The target was the halobacterial output domain-containing protein from Halorientalis.

Target sequence: MTPPDDREVAYDAETGTYRTSYDPSTQNPSIRVLEAVGAVRDAEPTTLDPLDEYVDPDALDHVFGPTTEKSGVHGSLSFNYEGLLVVVHSDGEIELREQV

Starting minibinder sequence: SSIKEEFKEVFIERLKEKIAKEYSEEEIKELVKEFKKSLNYMVDFFTDENLKEMKELVKKELKKADSIEFYDPERNPIKLRFNLKKPN

Predicted starting complex, target first:
Amino acid sequence: MTPPDDREVAYDAETGTYRTSYDPSTQNPSIRVLEAVGAVRDAEPTTLDPLDEYVDPDALDHVFGPTTEKSGVHGSLSFNYEGLLVVVHSDGEIELREQV
Amino acid sequence: SSIKEEFKEVFIERLKEKIAKEYSEEEIKELVKEFKKSLNYMVDFFTDENLKEMKELVKKELKKADSIEFYDPERNPIKLRFNLKKPN
């Protein structure tokens, strides 16, 4: 995987999925979600709908971010945001797919 | 309120039993602490009826499952899945 400070969002044509990553040992996934969605939508993150209307960002960060030891719980959380299905994986993968 | 507390207690109990042989006492303590915080956030997104069903699922399946998934798209568009098997 590319290091988490890579802002690049890659398109996987086989699955129709935009993919990026974060480092769950040092970074909060809520921030990375905003950055990635902004990149896909060609928008500054500050212009997007508030994330907390779609997912609890404190819960997202507690489960998948550096405030929780990642070695114990592995999983994924998905939610709709900005017309995308967003999936956050505990291993540091983030997937974005167009919905329709 | 009482179903929310019941769900959280059952989840933590079964999680501890599930991970007891794979994690150190200190790792278990830290995970339990963070999961209690996360569960406090998450239970407010589910109805009492959902929590009753989720509690029964946890009692039956958490210990023996490789993953558990909570999903109610009509009330909460969030799907939450935990992988419960420690990676090698």
């Amino acid at each position: 995987m590319t290091p988490p400070d890579d802002r690049e969002v890659a398109y996987d044509a086989e699955t129709g999925t935009y993919r990026t990553s974060y480092d769950p040992s040092t970074q909060n996934p809520s921030i990375r979600v905003l950055e990635a969605v902004g990149a896909v939508r060609d928008a500054e993150p500050t212009t997007l709908d508030p994330l907390d209307e779609y997912v609890d960002p404190d819960a997202l960060d507690h489960v998948f971010g550096p405030t929780t030891e990642k070695s114990g719980v592995h999983g994924s959380l998905s939610f709709n945001y900005e017309g995308l299905l967003v999936v956050v994986h505990s291993d540091g993968e983030i997937e974005l797919r167009e919905q329709v | 309120s009482s179903i929310k507390e019941e769900f959280k207690e059952v989840f933590i109990e079964r999680l501890k039993e599930k991970i007891a042989k794979e994690y150190s006492e200190e790792e278990i303590k830290e995970l339990v602490k963070e999961f209690k915080k996360s569960l406090n956030y998450m239970v407010d997104f589910f109805t009492d009826e959902n929590l009753k069903e989720m509690k029964e699922l946890v009692k039956k399946e958490l210990k023996k499952a490789d993953s558990i998934e909570f999903y109610d798209p009509e009330r909460n568009p969030i799907k939450l899945r935990f992988n419960l098997k420690k990676p090698n």

All structures and binding outcomes here were computed, and none was measured experimentally.

## Round 1: positions 23, 38 and 87

With the binder swaps tyrosine 23 to asparagine, serine 38 to tyrosine and proline 87 to histidine introduced, predicted affinity fell. The starting design remained the reference, the best so far and the basis for the next round.

Tyr23 had made no steady contact, while Ser38 had grazed target Val63 and Pro87 target His74. The variant could not be placed reliably, so its contacts were unknown. A bulky ring at position 38 may have crowded the interface.

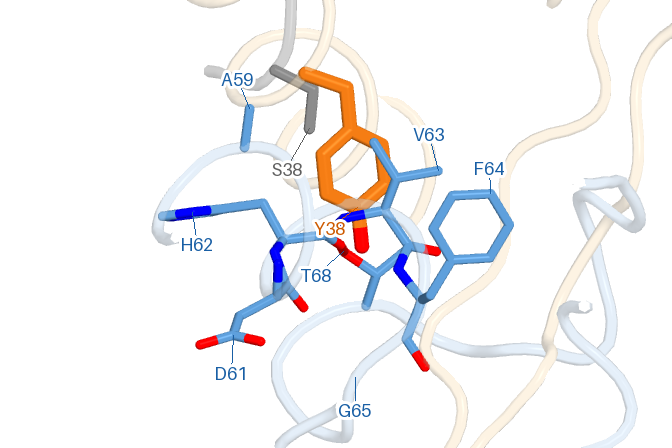
Serine 38 to tyrosine, overlaid on the reference pose, with the old side chain gray, the new one orange and target residues, including His62, Val63 and Phe64, blue. Each close-up shows one of several predicted models, with close polar atoms joined by dashes; the discussion ignores those that don't recur across predictions.

## Round 2: positions 80, 83 and 85

Leucine 80 to phenylalanine, asparagine 83 to glycine and lysine 85 to isoleucine led to a predicted affinity loss. On the binder's second strand, Leu80 had rested against target Phe64 and Leu77, and Asn83 had hydrogen-bonded to target His74. Lys85 had no stable partner. No dependable pose emerged, perhaps because the ring fitted poorly or glycine loosened the strand.

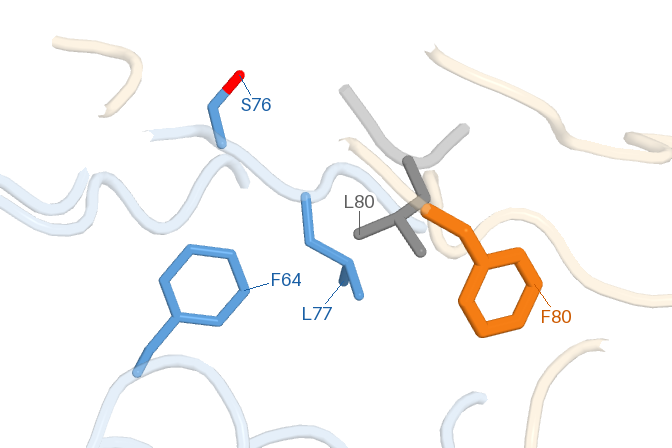
Leucine 80 to phenylalanine, overlaid on the reference pose beside target Phe64, Ser76 and Leu77.

## Round 3: position 83

The prediction for asparagine 83 to proline was unfavorable. Binder Asn83 had lain against target His74 and shared a backbone hydrogen bond with it, whereas the variant's placement was uncertain. Proline lacks an amide hydrogen and restricts the backbone, so it probably disrupted the pairing between the chains.

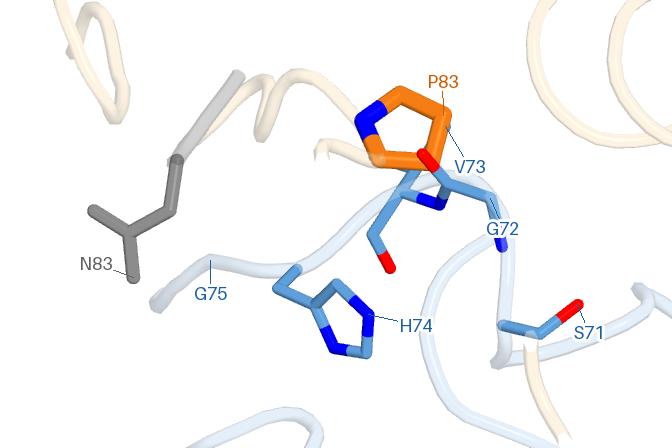
Asparagine 83 to proline, overlaid on the reference pose near target Val73, His74 and Gly75.

## Round 4: position 77

The computed effect of proline 77 to valine on binding was detrimental. Binder Pro77 had only brushed target Ser78, Phe79 and Asn80, yet the variant lacked a reliable pose. Such light contacts explained little, though proline's rigidity may have shaped the loop leading into the strand.

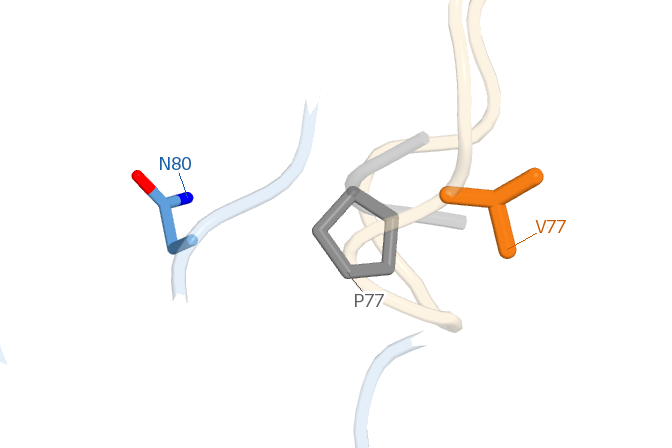
Proline 77 to valine beside target Asn80.

## Round 5: positions 79, 81 and 86

Swapping lysine 79 to aspartate, arginine 81 to tyrosine and lysine 86 to asparagine left the reference the better predicted binder. Lys79 and Arg81 had formed backbone hydrogen bonds with target Ser78 and Ser76, respectively, while Lys86 had no lasting contact. The new contacts were unresolved. Backbone bonds need no particular side chain, but aspartate is a poor strand former and may have weakened the pairing.

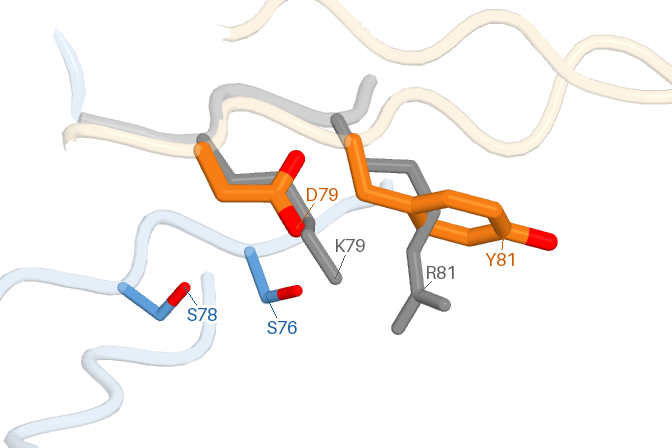
Lysine 79 to aspartate and arginine 81 to tyrosine with target Ser76 and Ser78.

## Round 6: position 45

Modelled binding moved downward from the reference after phenylalanine 45 to lysine. Phe45, on the binder's second helix, had lightly touched target Asp56. Lysine could in principle pair with that acid, but no convincing pose supported this. The hydrophobic ring probably mattered more than its faint contact suggested.

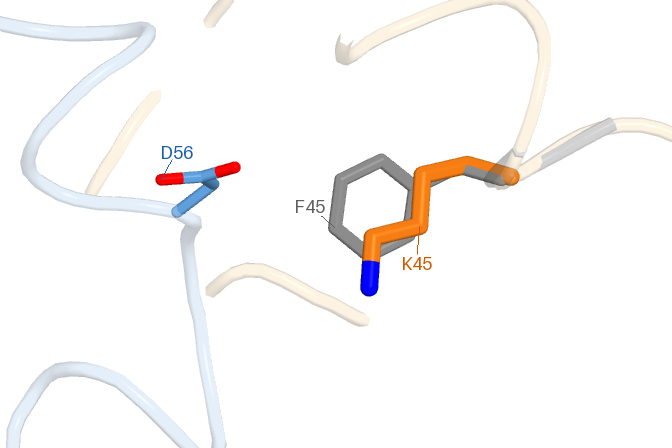
Phenylalanine 45 to lysine, overlaid on the reference pose near target Asp56.

## Round 7: position 78

With isoleucine 78 to methionine introduced, predicted affinity fell. Binder Ile78 had skimmed target Tyr54, Leu77, Ser78 and Phe79, and the variant could not be positioned with confidence. Both side chains are hydrophobic, so the difference may have been shape: isoleucine branches near the backbone and suits strands, while methionine is more flexible.

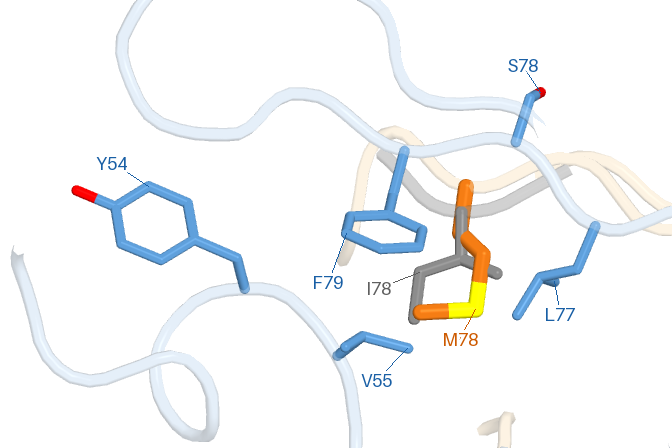
Isoleucine 78 to methionine among target Tyr54, Val55, Leu77, Ser78 and Phe79.

## Round 8: position 35

Phenylalanine 35 to leucine brought a predicted loss of affinity. From the binder's second helix, Phe35 had pressed against target Val73. The variant gave no trustworthy pose, suggesting that a smaller, nonaromatic side chain covered this loop residue less well.

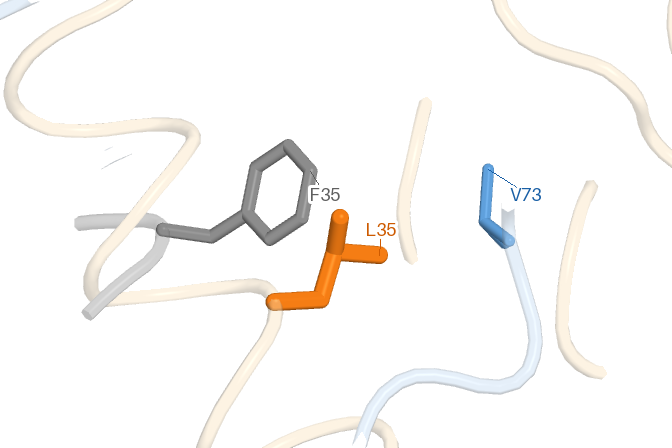
Phenylalanine 35 to leucine beside target Val73.

## Round 9: positions 77, 79 and 80

Proline 77 to tyrosine, lysine 79 to valine and leucine 80 to asparagine were together predicted to be unfavorable. Pro77 had grazed the target's strand, Lys79 had paired with it, and Leu80 had met target Phe64 and Leu77. No clear arrangement replaced these contacts. Polar asparagine plausibly suited that hydrophobic patch poorly, although replacing Pro77 alone had already been costly.

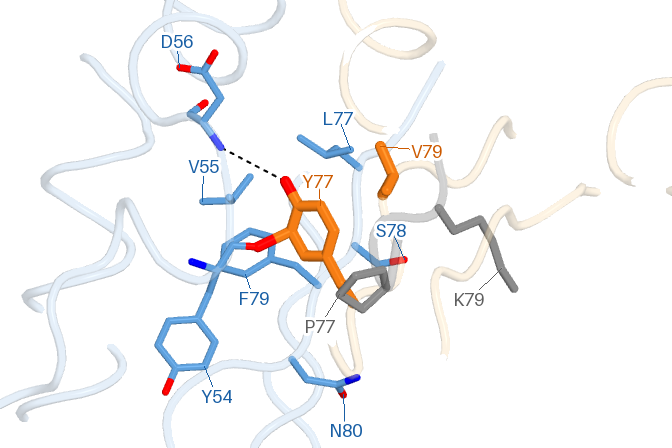
Proline 77 to tyrosine and lysine 79 to valine near target Tyr54, Ser78, Phe79 and Asn80.

## Round 10: positions 35, 78 and 82

The modelled effect of phenylalanine 35 to methionine, isoleucine 78 to methionine and phenylalanine 82 to valine was detrimental. Both binder rings had leaned on target Val73, and the variant's pose was unresolved. Removing them may have uncovered that valine, but the swap at position 78 had been harmful by itself.

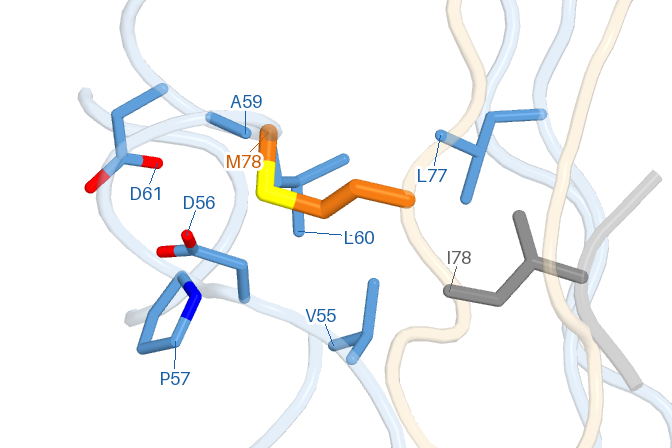
Isoleucine 78 to methionine, overlaid on the reference pose near target Val55, Leu60 and Leu77.

## Round 11: positions 31, 38 and 79

After leucine 31 to glycine, serine 38 to histidine and lysine 79 to glutamate, the reference was still expected to bind better. Leu31 had covered target Gly72, Ser38 had brushed target Val63, and Lys79 had paired with target Ser78. The variant had no reliable placement. Glycine removes side-chain packing and tends to destabilize helices, making it one possible cause.

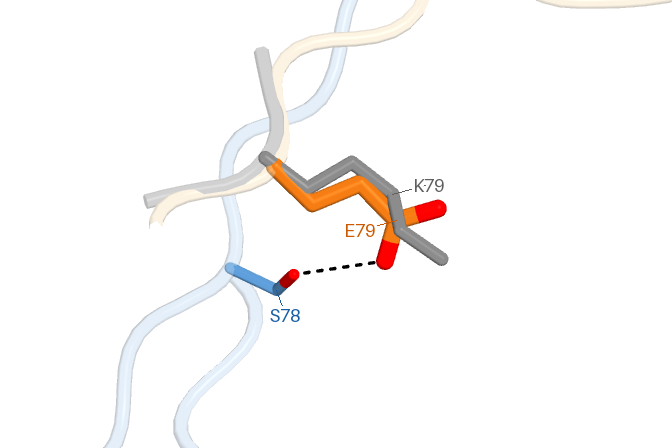
Lysine 79 to glutamate beside target Ser78.

## Round 12: position 80

Computed binding moved downward after leucine 80 to glycine. Nothing remained of the binder side chain that had nestled against target Phe64 and Leu77, and the pose became uncertain. Because this swap came alone, it gave more direct evidence that Leu80 mattered, probably by covering the hydrophobic patch and steadying the strand.

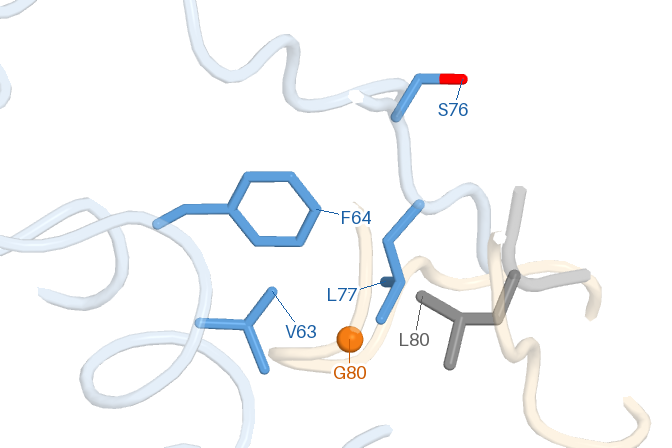
Leucine 80 to glycine, overlaid on the reference pose near target Val63, Phe64 and Leu77.

## Round 13: positions 31, 38 and 41

With leucine 31 to asparagine, serine 38 to glutamine and tyrosine 41 to lysine in place, predicted affinity dropped. All lay on the binder's second helix, where Leu31 had met target Gly72 and Tyr41 had rested on target Ala59 and His62. New contacts could not be assigned. The helix face may have become too polar to pack well.

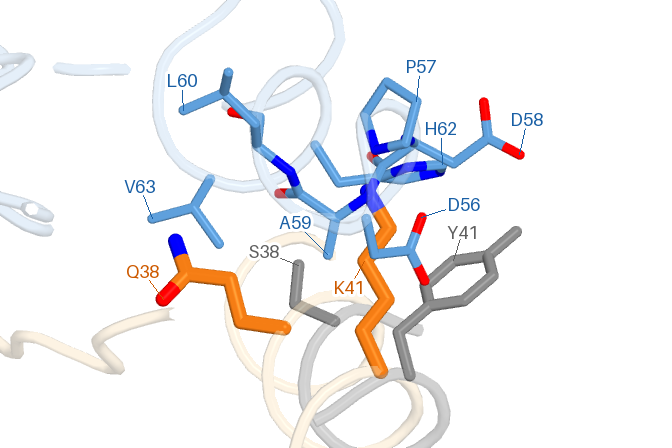
Tyrosine 41 to lysine and serine 38 to glutamine, overlaid on the reference pose near target Ala59, His62 and Val63.

## Round 14: positions 41, 78 and 86

Tyrosine 41 to phenylalanine, isoleucine 78 to leucine and lysine 86 to isoleucine produced a predicted affinity loss. The swaps at contacting positions were conservative, removing a hydroxyl from the ring on the target's helix and shifting a branch beside its strand. Even so, no dependable pose emerged, and the old contacts did not reveal why.

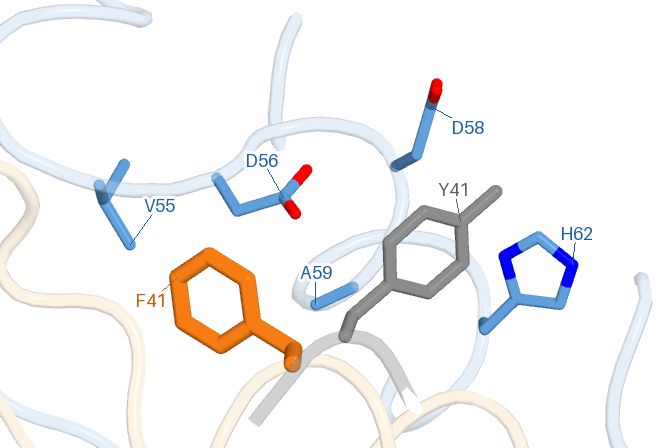
Tyrosine 41 to phenylalanine, overlaid on the reference pose near target Asp58, Ala59 and His62.

## Round 15: positions 27, 41 and 82

The prediction for glutamate 27 to aspartate, tyrosine 41 to arginine and phenylalanine 82 to tyrosine was unfavorable. Binder Glu27 had no steady contact, so the likelier causes were losing the ring against target Ala59 and His62 or adding a hydroxyl near target Val73. The variant's uncertain pose left both possibilities open.

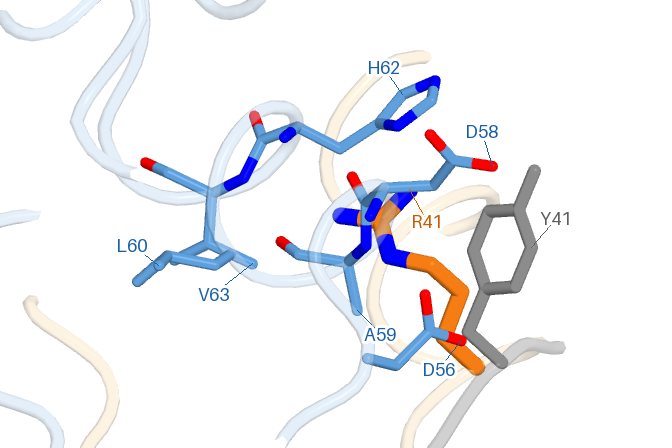
Tyrosine 41 to arginine, overlaid on the reference pose near target Asp56, Ala59 and His62.

## Round 16: positions 34, 41 and 78

The computed effect of glutamate 34 to asparagine, tyrosine 41 to histidine and isoleucine 78 to phenylalanine was detrimental, leaving the starting design as the reference. Binder Glu34 had lacked a stable partner, and the variant's contacts were unknown. Histidine may have covered target Ala59 and His62 less well, or phenylalanine may have fitted poorly beside the target's strand.

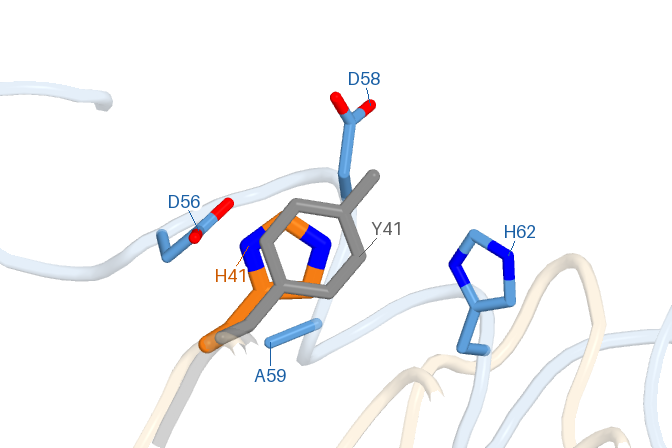
Tyrosine 41 to histidine, overlaid on the reference pose near target Asp58, Ala59 and His62.

## Round 17: position 37

Swapping lysine 37 to glutamate gave a variant predicted to outperform the reference. Lys37, on the binder's second helix, had made no steady contact, whereas Glu37 settled against target Thr68. Elsewhere, binder Asn76 gained packing against target Tyr54.

No new salt bridge accounted for the gain. The distant contact suggested that the charge reversal helped the binder seat differently. This variant became the reference.

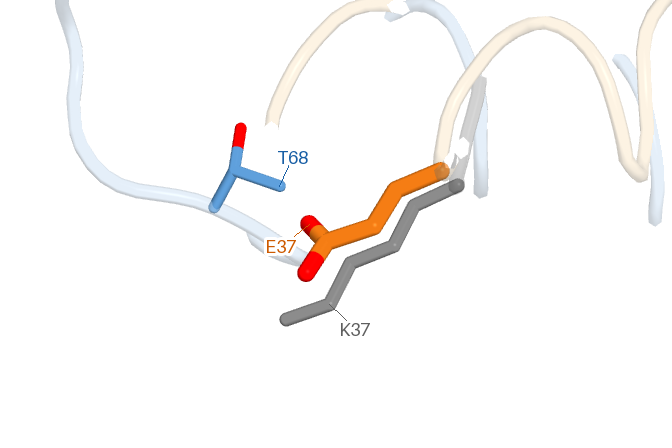
Lysine 37 to glutamate beside target Thr68, with the previous binder overlaid on the new pose.

## Round 18: positions 34, 35 and 44

After glutamate 34 to aspartate, phenylalanine 35 to tyrosine and aspartate 44 to asparagine, modelled binding moved sharply upward. In the updated reference, Glu34 had hydrogen-bonded to target Ser71 but sat near the similarly charged target Glu69. The shorter Asp34 instead lay against Ser71 and hydrogen-bonded to the backbone of target Gly72.

Binder Asp44 had likewise faced an acid, target Asp56, while neutral Asn44 lightly touched that residue and target Ala59. Tyr35 preserved the ring contact with target Val73. Relief of charge repulsion plausibly helped, although no swap was isolated. All three were carried into the new reference.

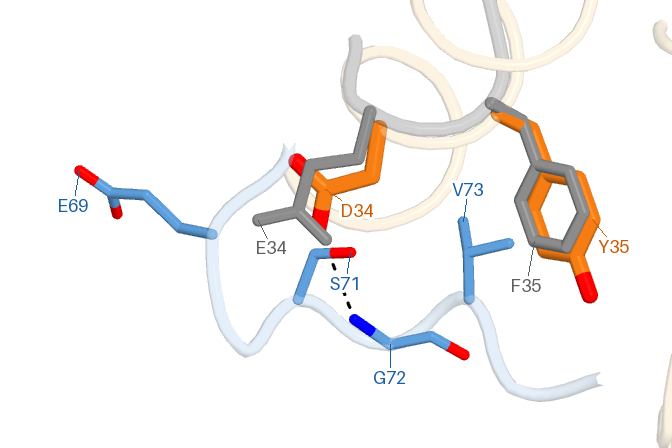
Glutamate 34 to aspartate and phenylalanine 35 to tyrosine with target Glu69, Ser71, Gly72 and Val73.

## Round 19: position 83

With asparagine 83 to proline introduced into this reference, predicted affinity fell steeply. Binder Asn83 had retained its packing and backbone bond with target His74, and the proline variant again could not be placed reliably. The improved helix apparently could not compensate for a disrupted strand, and the swap was dropped.

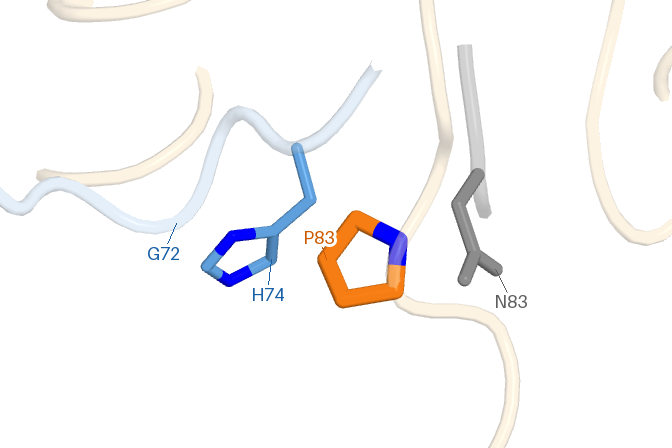
Asparagine 83 to proline, overlaid on the reference pose near target Gly72 and His74.

## What the predictions favored

The best design came from round 18 and was predicted to bind far better than the start, with a confidently modelled interface. It carried lysine 37 to glutamate, glutamate 34 to aspartate, phenylalanine 35 to tyrosine and aspartate 44 to asparagine.

Final sequence: SSIKEEFKEVFIERLKEKIAKEYSEEEIKELVKDYKESLNYMVNFFTDENLKEMKELVKKELKKADSIEFYDPERNPIKLRFNLKKPN

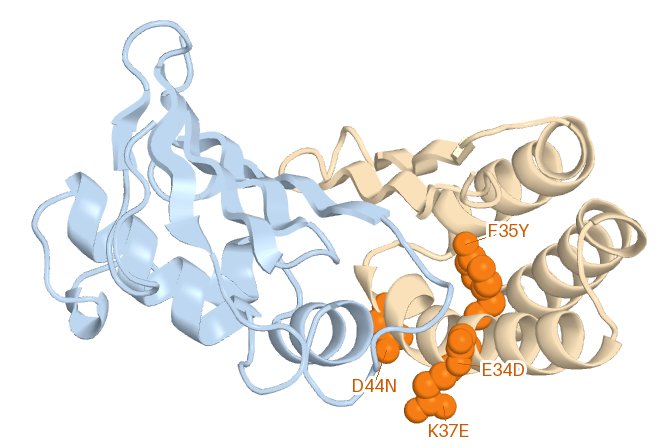
The whole final complex, with the target pale blue, the binder pale orange and side chains that differ from the start as orange spheres.

The predictions favored a binder that held this target with both a strand and a helix. On the strand, Lys79, Arg81 and Asn83 paired through their backbones with target Ser78, Ser76 and His74. Between them, hydrophobic Leu80 met target Phe64 and Leu77, and Phe82 met target Val73. Just before these, rigid Pro77 and branched Ile78 were preferred, and polar Asn76 hydrogen-bonded to the backbones of target Tyr54 and Asn80.

On the helix, the favored design placed Leu31 against target Gly72 and aromatic rings at positions 35, 41 and 45. Tyr35 covered target Val73, Tyr41 covered target Ala59 and His62, and Phe45 now sat among target Val55, Ala59, Leu60, Val63 and Leu77. Glutamate was preferred over lysine at position 37. A short hydrogen-bonding residue at 34 and a neutral one at 44 were supported only as part of a combination.

The predictions argued against proline or glycine in the pairing strand, smaller or charged replacements for the hydrophobic side chains and, more tentatively, acids reaching close to target Asp56 or Glu69.